Shaping a nanobody to a site of mixed charge and exposed nonpolar side chains

A protein surface that mixes long charged side chains with exposed tryptophans poses a chemical problem: a binder must cover the nonpolar parts while leaving every polar group access to water or a partner. Our target, a DUF5329 domain-containing protein from Chitinivorax, presents such a site, built mostly from helices with an adjoining loop. Every structure and outcome here is a prediction, and none has been measured.

Target sequence: MMNKPIMWVALAAAGLIGSAQAALDPDSAHEVEDLLKRMGQSGCTFVHNGDAHTAKEAVAHLRLKLEKAGHRLRTTEDFIDQLASKSNLTGRPYLLRCVGLPEMQSARWLRAELKWMRHRSAAE

Starting nanobody: QVQLVESGGGLVQPGGRLRLSCAASGFTFFLAFMQWYRQSPGTERELVAAIGPLGIEKDYGDSVKGRFTISRDNAKTTVYLEMNSLKPEDTATYYCSALDEDGEYWGRGTQVTVSS

Here is the predicted structure of the unmutated complex.
């Protein structure tokens, strides 16, 4: 009678390596989402490389950029400066056209919105 | 030199209406959030209404929501507060305020008195 013990091959569970990846902090992620919502509700025209886009199209474009490159961002300012200010391809500034207003860089408007959002948060 | 000049205050009966104006100069009006604050003696200033640079985003204090309407005219660099269904508790000095990239600016205020 030969009893062969079954040798347990210990499979080393490849533990998921938790990496602290550079990404938007929770407060900045909230602010970016609020900025995108405000942009989508603006009713303004956004100009990218000379082409006019609706607010919804411009938001969809920025969400795609955020999906591809958001892991490299830490702050709301990083989002504005690196993704929402100019074309990655041409370097041309994104422009905002609203009825009754002078044309302006979209980044200037986004910074004004951010300052208001933070001002209201501090008051609460 | 920044100037915010309020006008349109006065004495009105309960249920009455007033329209406040704030004429602005000396800063980039179309990039500023414009605000109305009010203060009664012995209280802190409270936000009444705010309007974003595009004239689309508006915020109201809970006590005035549905009765007051903020608007702006960027060509005239003026912000307005339409006050309807006025109550004695709306009695205060009303201040125009502007918030831009560089700072926060205040007018001298205009008195609104609601009394029967």
């Amino acid at each position: 009678m030969m009893n062969k013990p079954i040798m347990w091959v210990a499979l080393a569970a490849a533990g998921l390596i938790g990496s602290a990846q550079a990404a938007l902090d929770p407060d900045s992620a909230h602010e970016v989402e609020d900025l995108l919502k405000r942009m989508g509700q603006s009713g303004c025209t956004f100009v990218h490389n000379g082409d006019a886009h609706t607010a919804k199209e411009a938001v969809a474009h920025l969400r795609l950029k955020l999906e591809k490159a958001g892991h490299r961002l830490r702050t709301t300012e990083d989002f504005i400066d690196q993704l929402a200010s100019k074309s990655n391809l041409t370097g041309r500034p994104y422009l905002l056209r609203c009825v009754g207003l002078p044309e302006m860089q979209s980044a200037r408007w986004l910074r004004a919105e951010l300052k208001w959002m933070r001002h209201r948060s501090a008051a609460e | 030199q920044v100037q915010l000049v309020e006008s349109g205050g006065g004495l009105v009966q309960p249920g009455g209406r007033l329209r406040l104006s704030c004429a602005a100069s000396g800063f980039t009006f179309f990039l500023a959030f414009m605000q109305w604050y009010r203060q009664s003696p012995g209280t802190e200033r409270e936000l009444v209404a705010a309007i974003g640079p595009l004239g689309i985003e508006k915020d109201y204090g809970d006590s005035v929501k549905g009765r007051f309407t903020i608007s702006r005219d960027n060509a005239k660099t003026t912000v307005y507060l339409e006050m309807n269904s006025l109550k004695p508790e709306d009695t205060a000095t009303y201040y125009c305020s502007a918030l831009d990239e560089d700072g926060e600016y205040w007018g001298r205020g205009t008195q609104v008195t609601v009394s029967s």

Residues are numbered sequentially along each chain, without an antibody numbering scheme. Each round makes one replacement in the template, the best design so far.

Round one tries A50R in the binder's CDR2, and the modelled interaction gets weaker. Alanine rests against the target's W116. Arginine keeps that contact and reaches the target's R120, while the binder's E101 loses its backbone hydrogen bond to the target's K115. Bringing two positive side chains together may account for the loss.

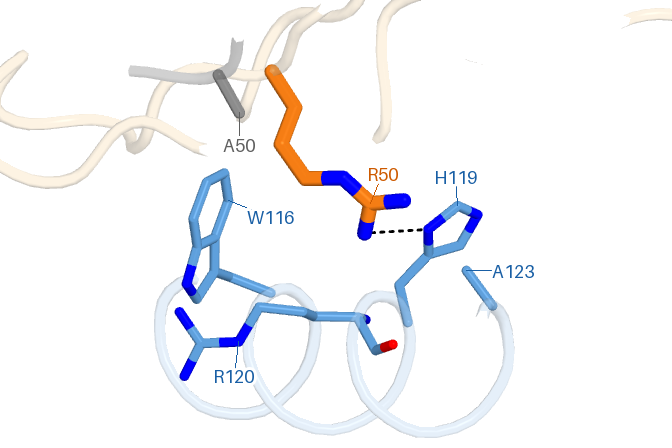
A50R beside the target's W116 and R120, with the old side chain gray, the new one orange and target residues blue. Each close-up shows one of several predicted models, with close polar atoms joined by dashes; the discussion ignores those that don't recur across predictions.

With E57D, also in CDR2, the prediction is essentially unchanged. The shorter acid no longer packs against the target's R38 but keeps the salt bridge to it. It also remains near the target's negatively charged E113, so both attraction and repulsion persist.

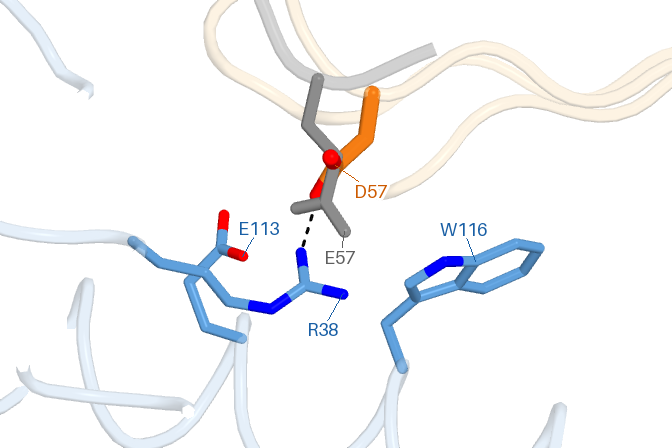
E57D with the target's R38, E113 and W116.

L54F, in the same loop, gives a predicted loss. Leucine lies against the target's S42 and W109, whereas the phenylalanine variant cannot be placed on the target with confidence. A rigid ring may fit poorly here, but there are no reliable contacts to confirm that.

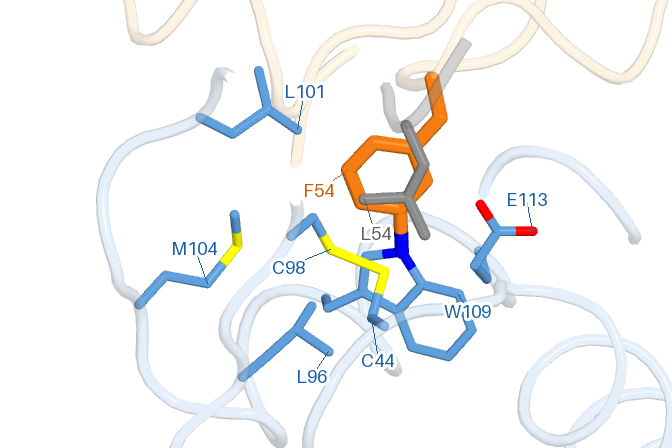
L54F among the target's C44, L96, C98 and W109.

L54W is expected to be a much weaker binder. Again leucine's contacts give way to an uncertain binding arrangement. The larger ring fares worse than phenylalanine, which suggests limited room beside the target's W109.

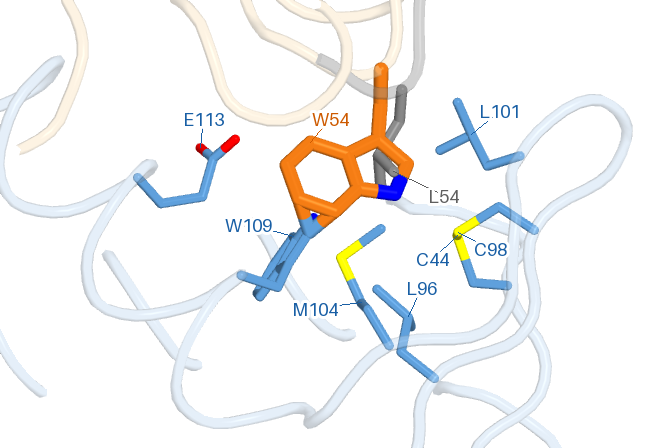
L54W among the target's C44, L96, C98 and W109.

Round five makes E57Y, and the modelled interaction gets much stronger. Tyrosine gives up the salt bridge but still packs against the target's R38, and it both touches and hydrogen-bonds to W116. The like-charge pairing with E113 disappears. A neutral ring with a polar tip seems to suit this mixed patch better than either acid, even though the binder's D100 loses a backbone hydrogen bond to the target's K115. E57Y enters the template.

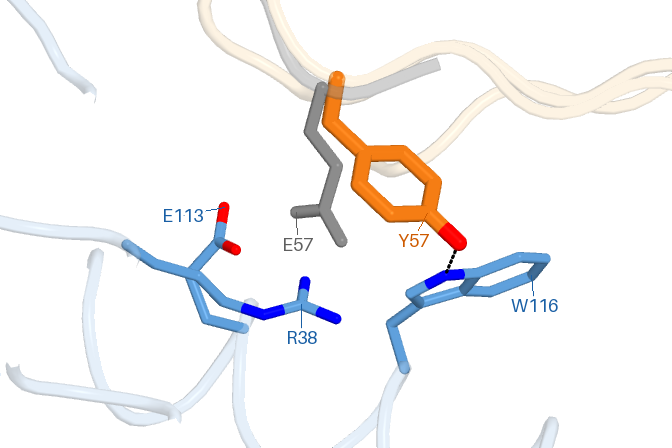
E57Y with the target's R38, E113 and W116.

F30E, in CDR1, makes little predicted difference. Phenylalanine covers P102 and M104 in the target's loop, and glutamate keeps only the P102 contact. The ring's packing on M104 appears dispensable.

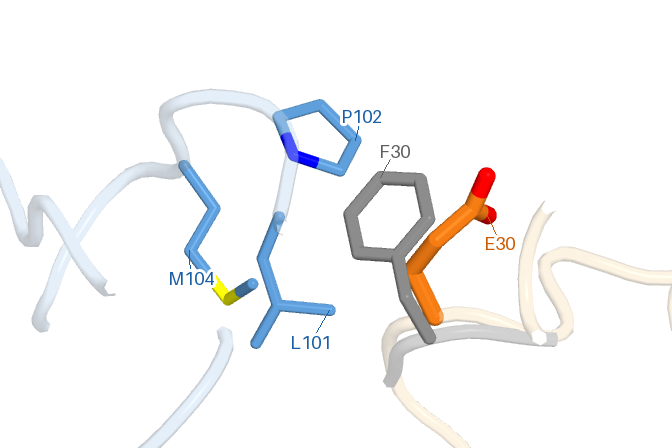
F30E beside the target's L101, P102 and M104.

L54S brings a large predicted loss. In this template leucine touches the target's S42, C44 and W109; with small, polar serine, no dependable complex emerges. Taken with the aromatic variants, this suggests that the position needs a nonpolar side chain of about leucine's size and shape.

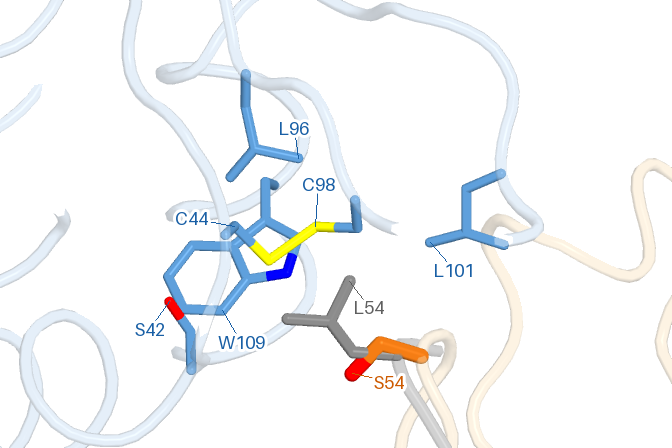
L54S near the target's S42, C44 and W109.

For D102W, in CDR3, the modelled interaction stays about level. Aspartate and tryptophan both merely graze the target's K115. A large ring presumably offers little when it finds almost nothing to cover.

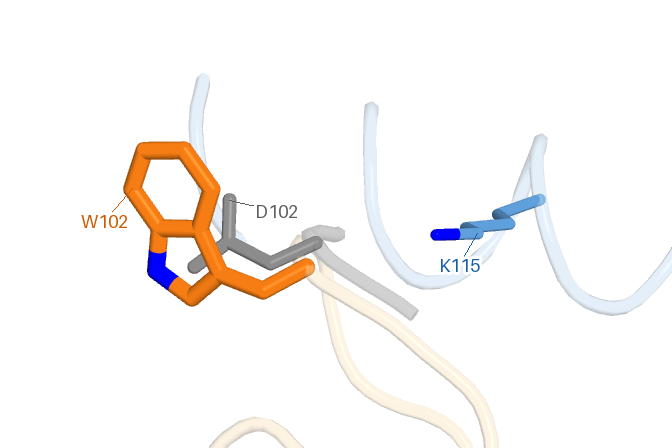
D102W near the target's K115.

L99D, also in CDR3, leaves the prediction much as it was. Leucine packs on the target's K115, W116 and H119. Aspartate keeps only K115, adding a salt bridge to it, while the binder's Q35 trades its contact with the target's W116 for a hydrogen bond to H119. The polar gains may roughly offset the lost packing.

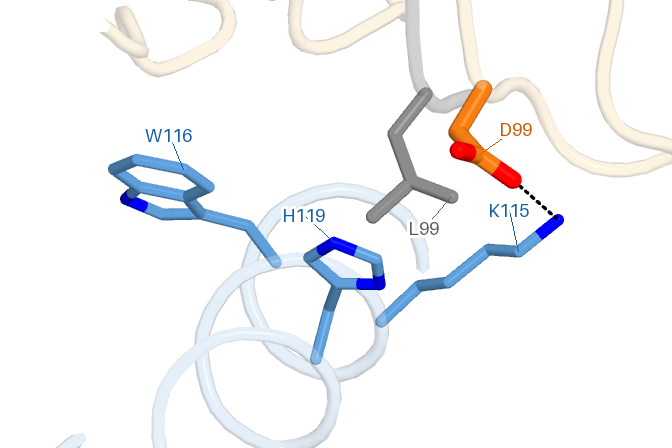
L99D with the target's K115, W116 and H119.

Round ten tries F33R in CDR1, which is expected to be a far weaker binder. Phenylalanine sits against the target's E113 and W116, but the arginine variant has no trustworthy placement. Although arginine could in principle pair with E113, losing the aromatic ring and adding positive charge to an arginine-rich site may cost more.

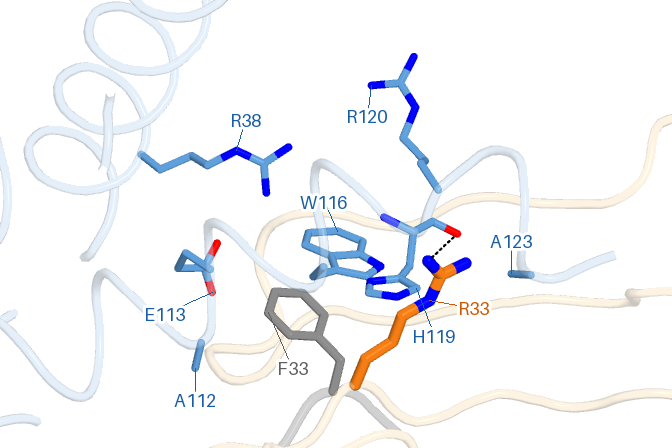
F33R with the target's R38, E113, W116 and R120.

With Y57W, the modelled interaction gets much weaker. Tryptophan still packs on the target's R38 and W116 but lacks tyrosine's hydrogen bond to W116. Aromatic contact alone seems insufficient, which points to the hydroxyl or the fit of the smaller ring.

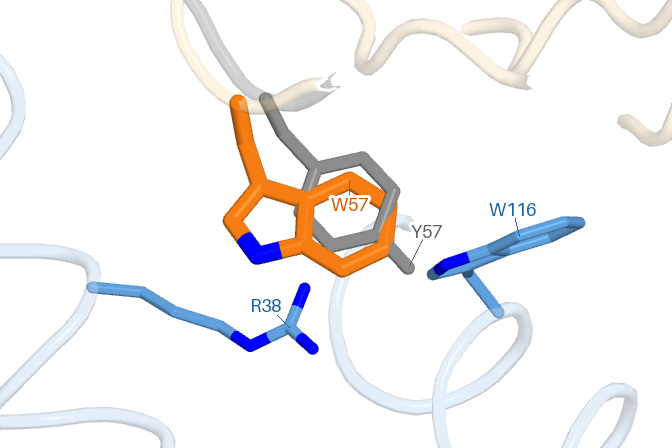
Y57W between the target's R38 and W116.

Y57L also produces a large predicted loss. Leucine retains the target's R38 but loses both packing and hydrogen bonding with W116, and the binder's L31 comes off the target's W109. Leucine and tryptophan both remove the original negative charge too, so neutrality alone is unlikely to explain tyrosine's advantage.

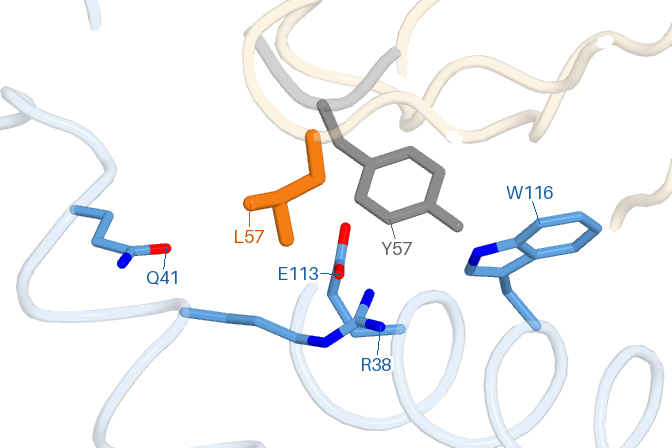
Y57L with the target's R38, Q41, E113 and W116.

G103S, in CDR3, makes the modelled interaction much weaker. Either residue only brushes the target's K115, so the local contacts do not explain this. Elsewhere, new hydrogen bonds form, but the binder's L31 leaves the target's M104 and W109, and its F33 leaves E113. Glycine may permit a loop shape that serine resists.

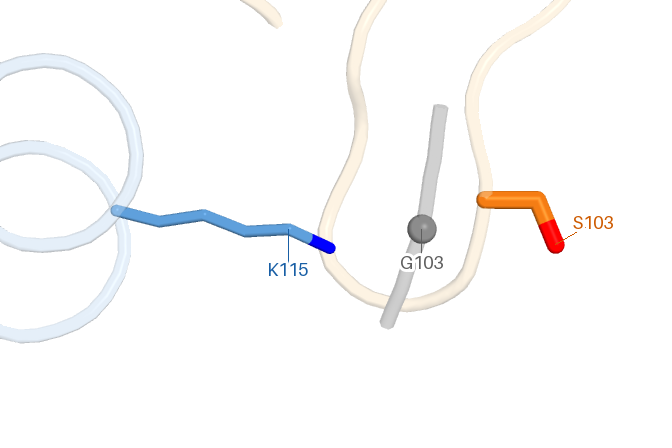
G103S near the target's K115.

The outcome of F30V is a large predicted loss. Valine touches the target's L101 instead of P102 and M104, while the binder's L31, Q35 and L54 lose contact with the target's W109, W116 and S42, respectively. Since glutamate is tolerated, the missing ring is an inadequate explanation. Valine's branching close to the backbone may shift how CDR1 sits.

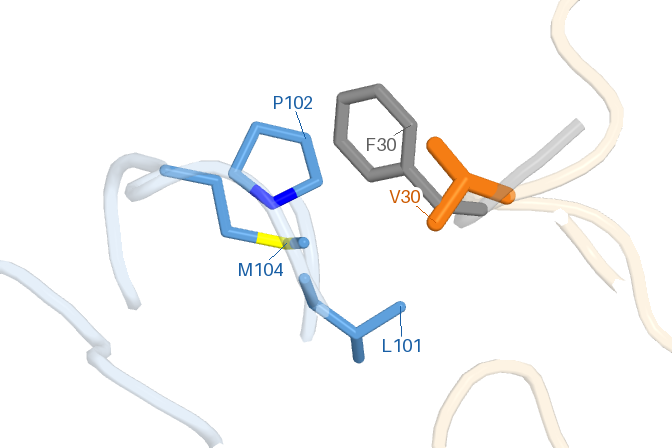
F30V beside the target's L101, P102 and M104.

In round fifteen, F33W yields a predicted gain. Tryptophan keeps the packing on the target's E113 and W116 and adds a hydrogen bond to E113, plausibly because its ring NH can donate one where phenylalanine cannot. Other binder residues adjust too: L47 reaches the target's W116, D100 regains its bond to K115, L54 leaves S42 and C44, and Y57 moves its hydrogen bond from W116 to the backbone of R38. F33W is carried forward alongside E57Y.

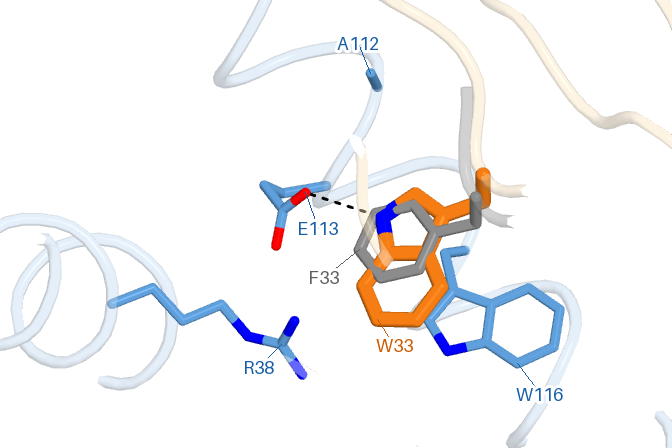
F33W with the target's R38, A112, E113 and W116.

F30G has no clear effect on the modelled interaction. Glycine gives up the target's P102 and scarcely reaches M104, while the binder's L54 picks up the target's L96 and M104. That may compensate, and it supports the idea that valine's shape matters more than the loss of bulk.

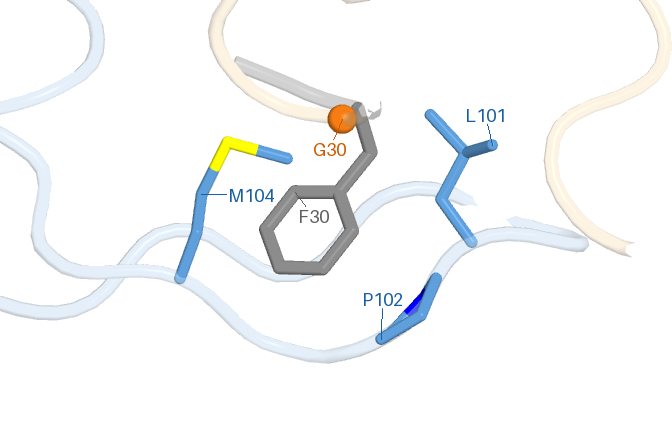
F30G beside the target's L101, P102 and M104.

E104Y, in CDR3, is expected to bind about as well as the template. Tyrosine preserves glutamate's hydrogen bond to the target's H119 and adds packing, and the binder's Y37 also bonds to that histidine. These extra contacts bring no clear benefit, so the template keeps glutamate.

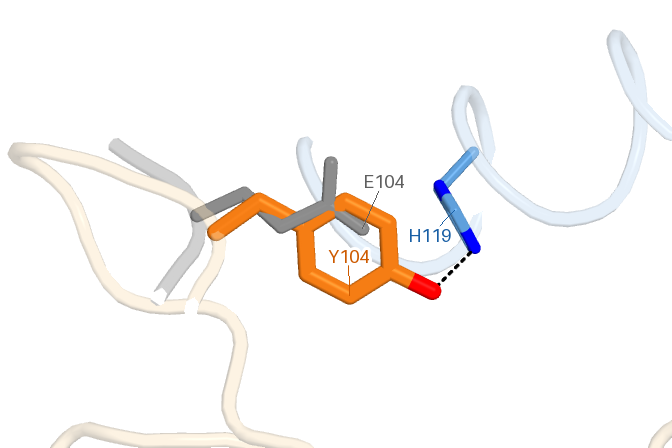
E104Y beside the target's H119.

With D100T, in CDR3, the modelled interaction gets stronger. Both residues make the same backbone hydrogen bond to the target's K115, so the contacts leave the gain unexplained. Threonine might steady the loop or ease repulsion among its acidic residues. The replacement is kept.

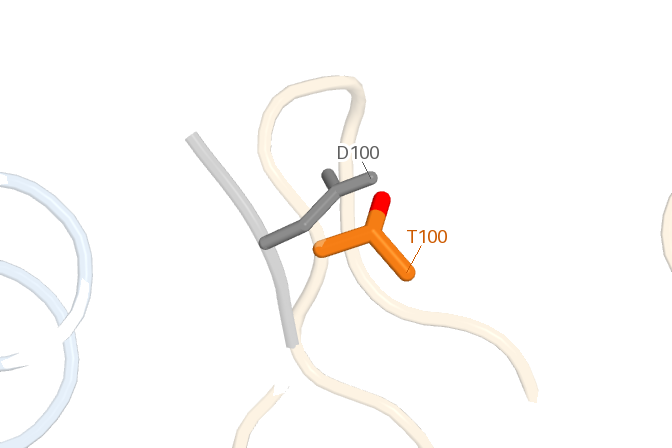
D100T, with no target residue close enough to be drawn.

The best design overall is F33W/E57Y/D100T. Its interface is confidently modelled, and it is expected to be a much stronger binder than the starting nanobody.

Final nanobody: QVQLVESGGGLVQPGGRLRLSCAASGFTFFLAWMQWYRQSPGTERELVAAIGPLGIYKDYGDSVKGRFTISRDNAKTTVYLEMNSLKPEDTATYYCSALTEDGEYWGRGTQVTVSS

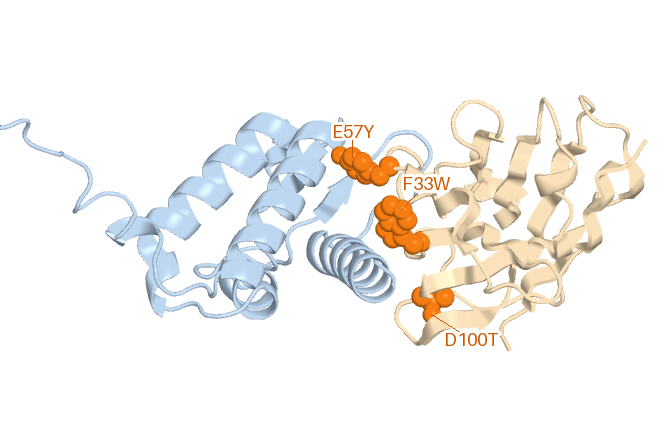
The whole final complex, target pale blue and binder pale orange, with side chains that differ from the start as orange spheres.

What does this target want from a binder? The predictions favor aromatic residues with a suitably placed polar group at two binder positions. W33 covers the target's W116 and hydrogen-bonds to E113. Y57, in the final model, packs on the target's R38 and Q41 and bonds to the backbone of R38 and S42. They also favor leucine at binder position 54, against the target's C98 and W109, and alanine over arginine at 50, against W116. Around this core, the binder's D59 and E101 pair with the target's R120 and R108, and CDR3 holds K115 through backbone hydrogen bonds, with threonine preferred at 100 and glycine at 103.

Binder positions 99, 102 and 104 tolerate the replacements tried, without predicted benefit, and 30 accepts glutamate or glycine. The models argue against arginine at 33 or 50, aromatics or serine at 54, acids, leucine or tryptophan in place of Y57, valine at 30 and serine at 103.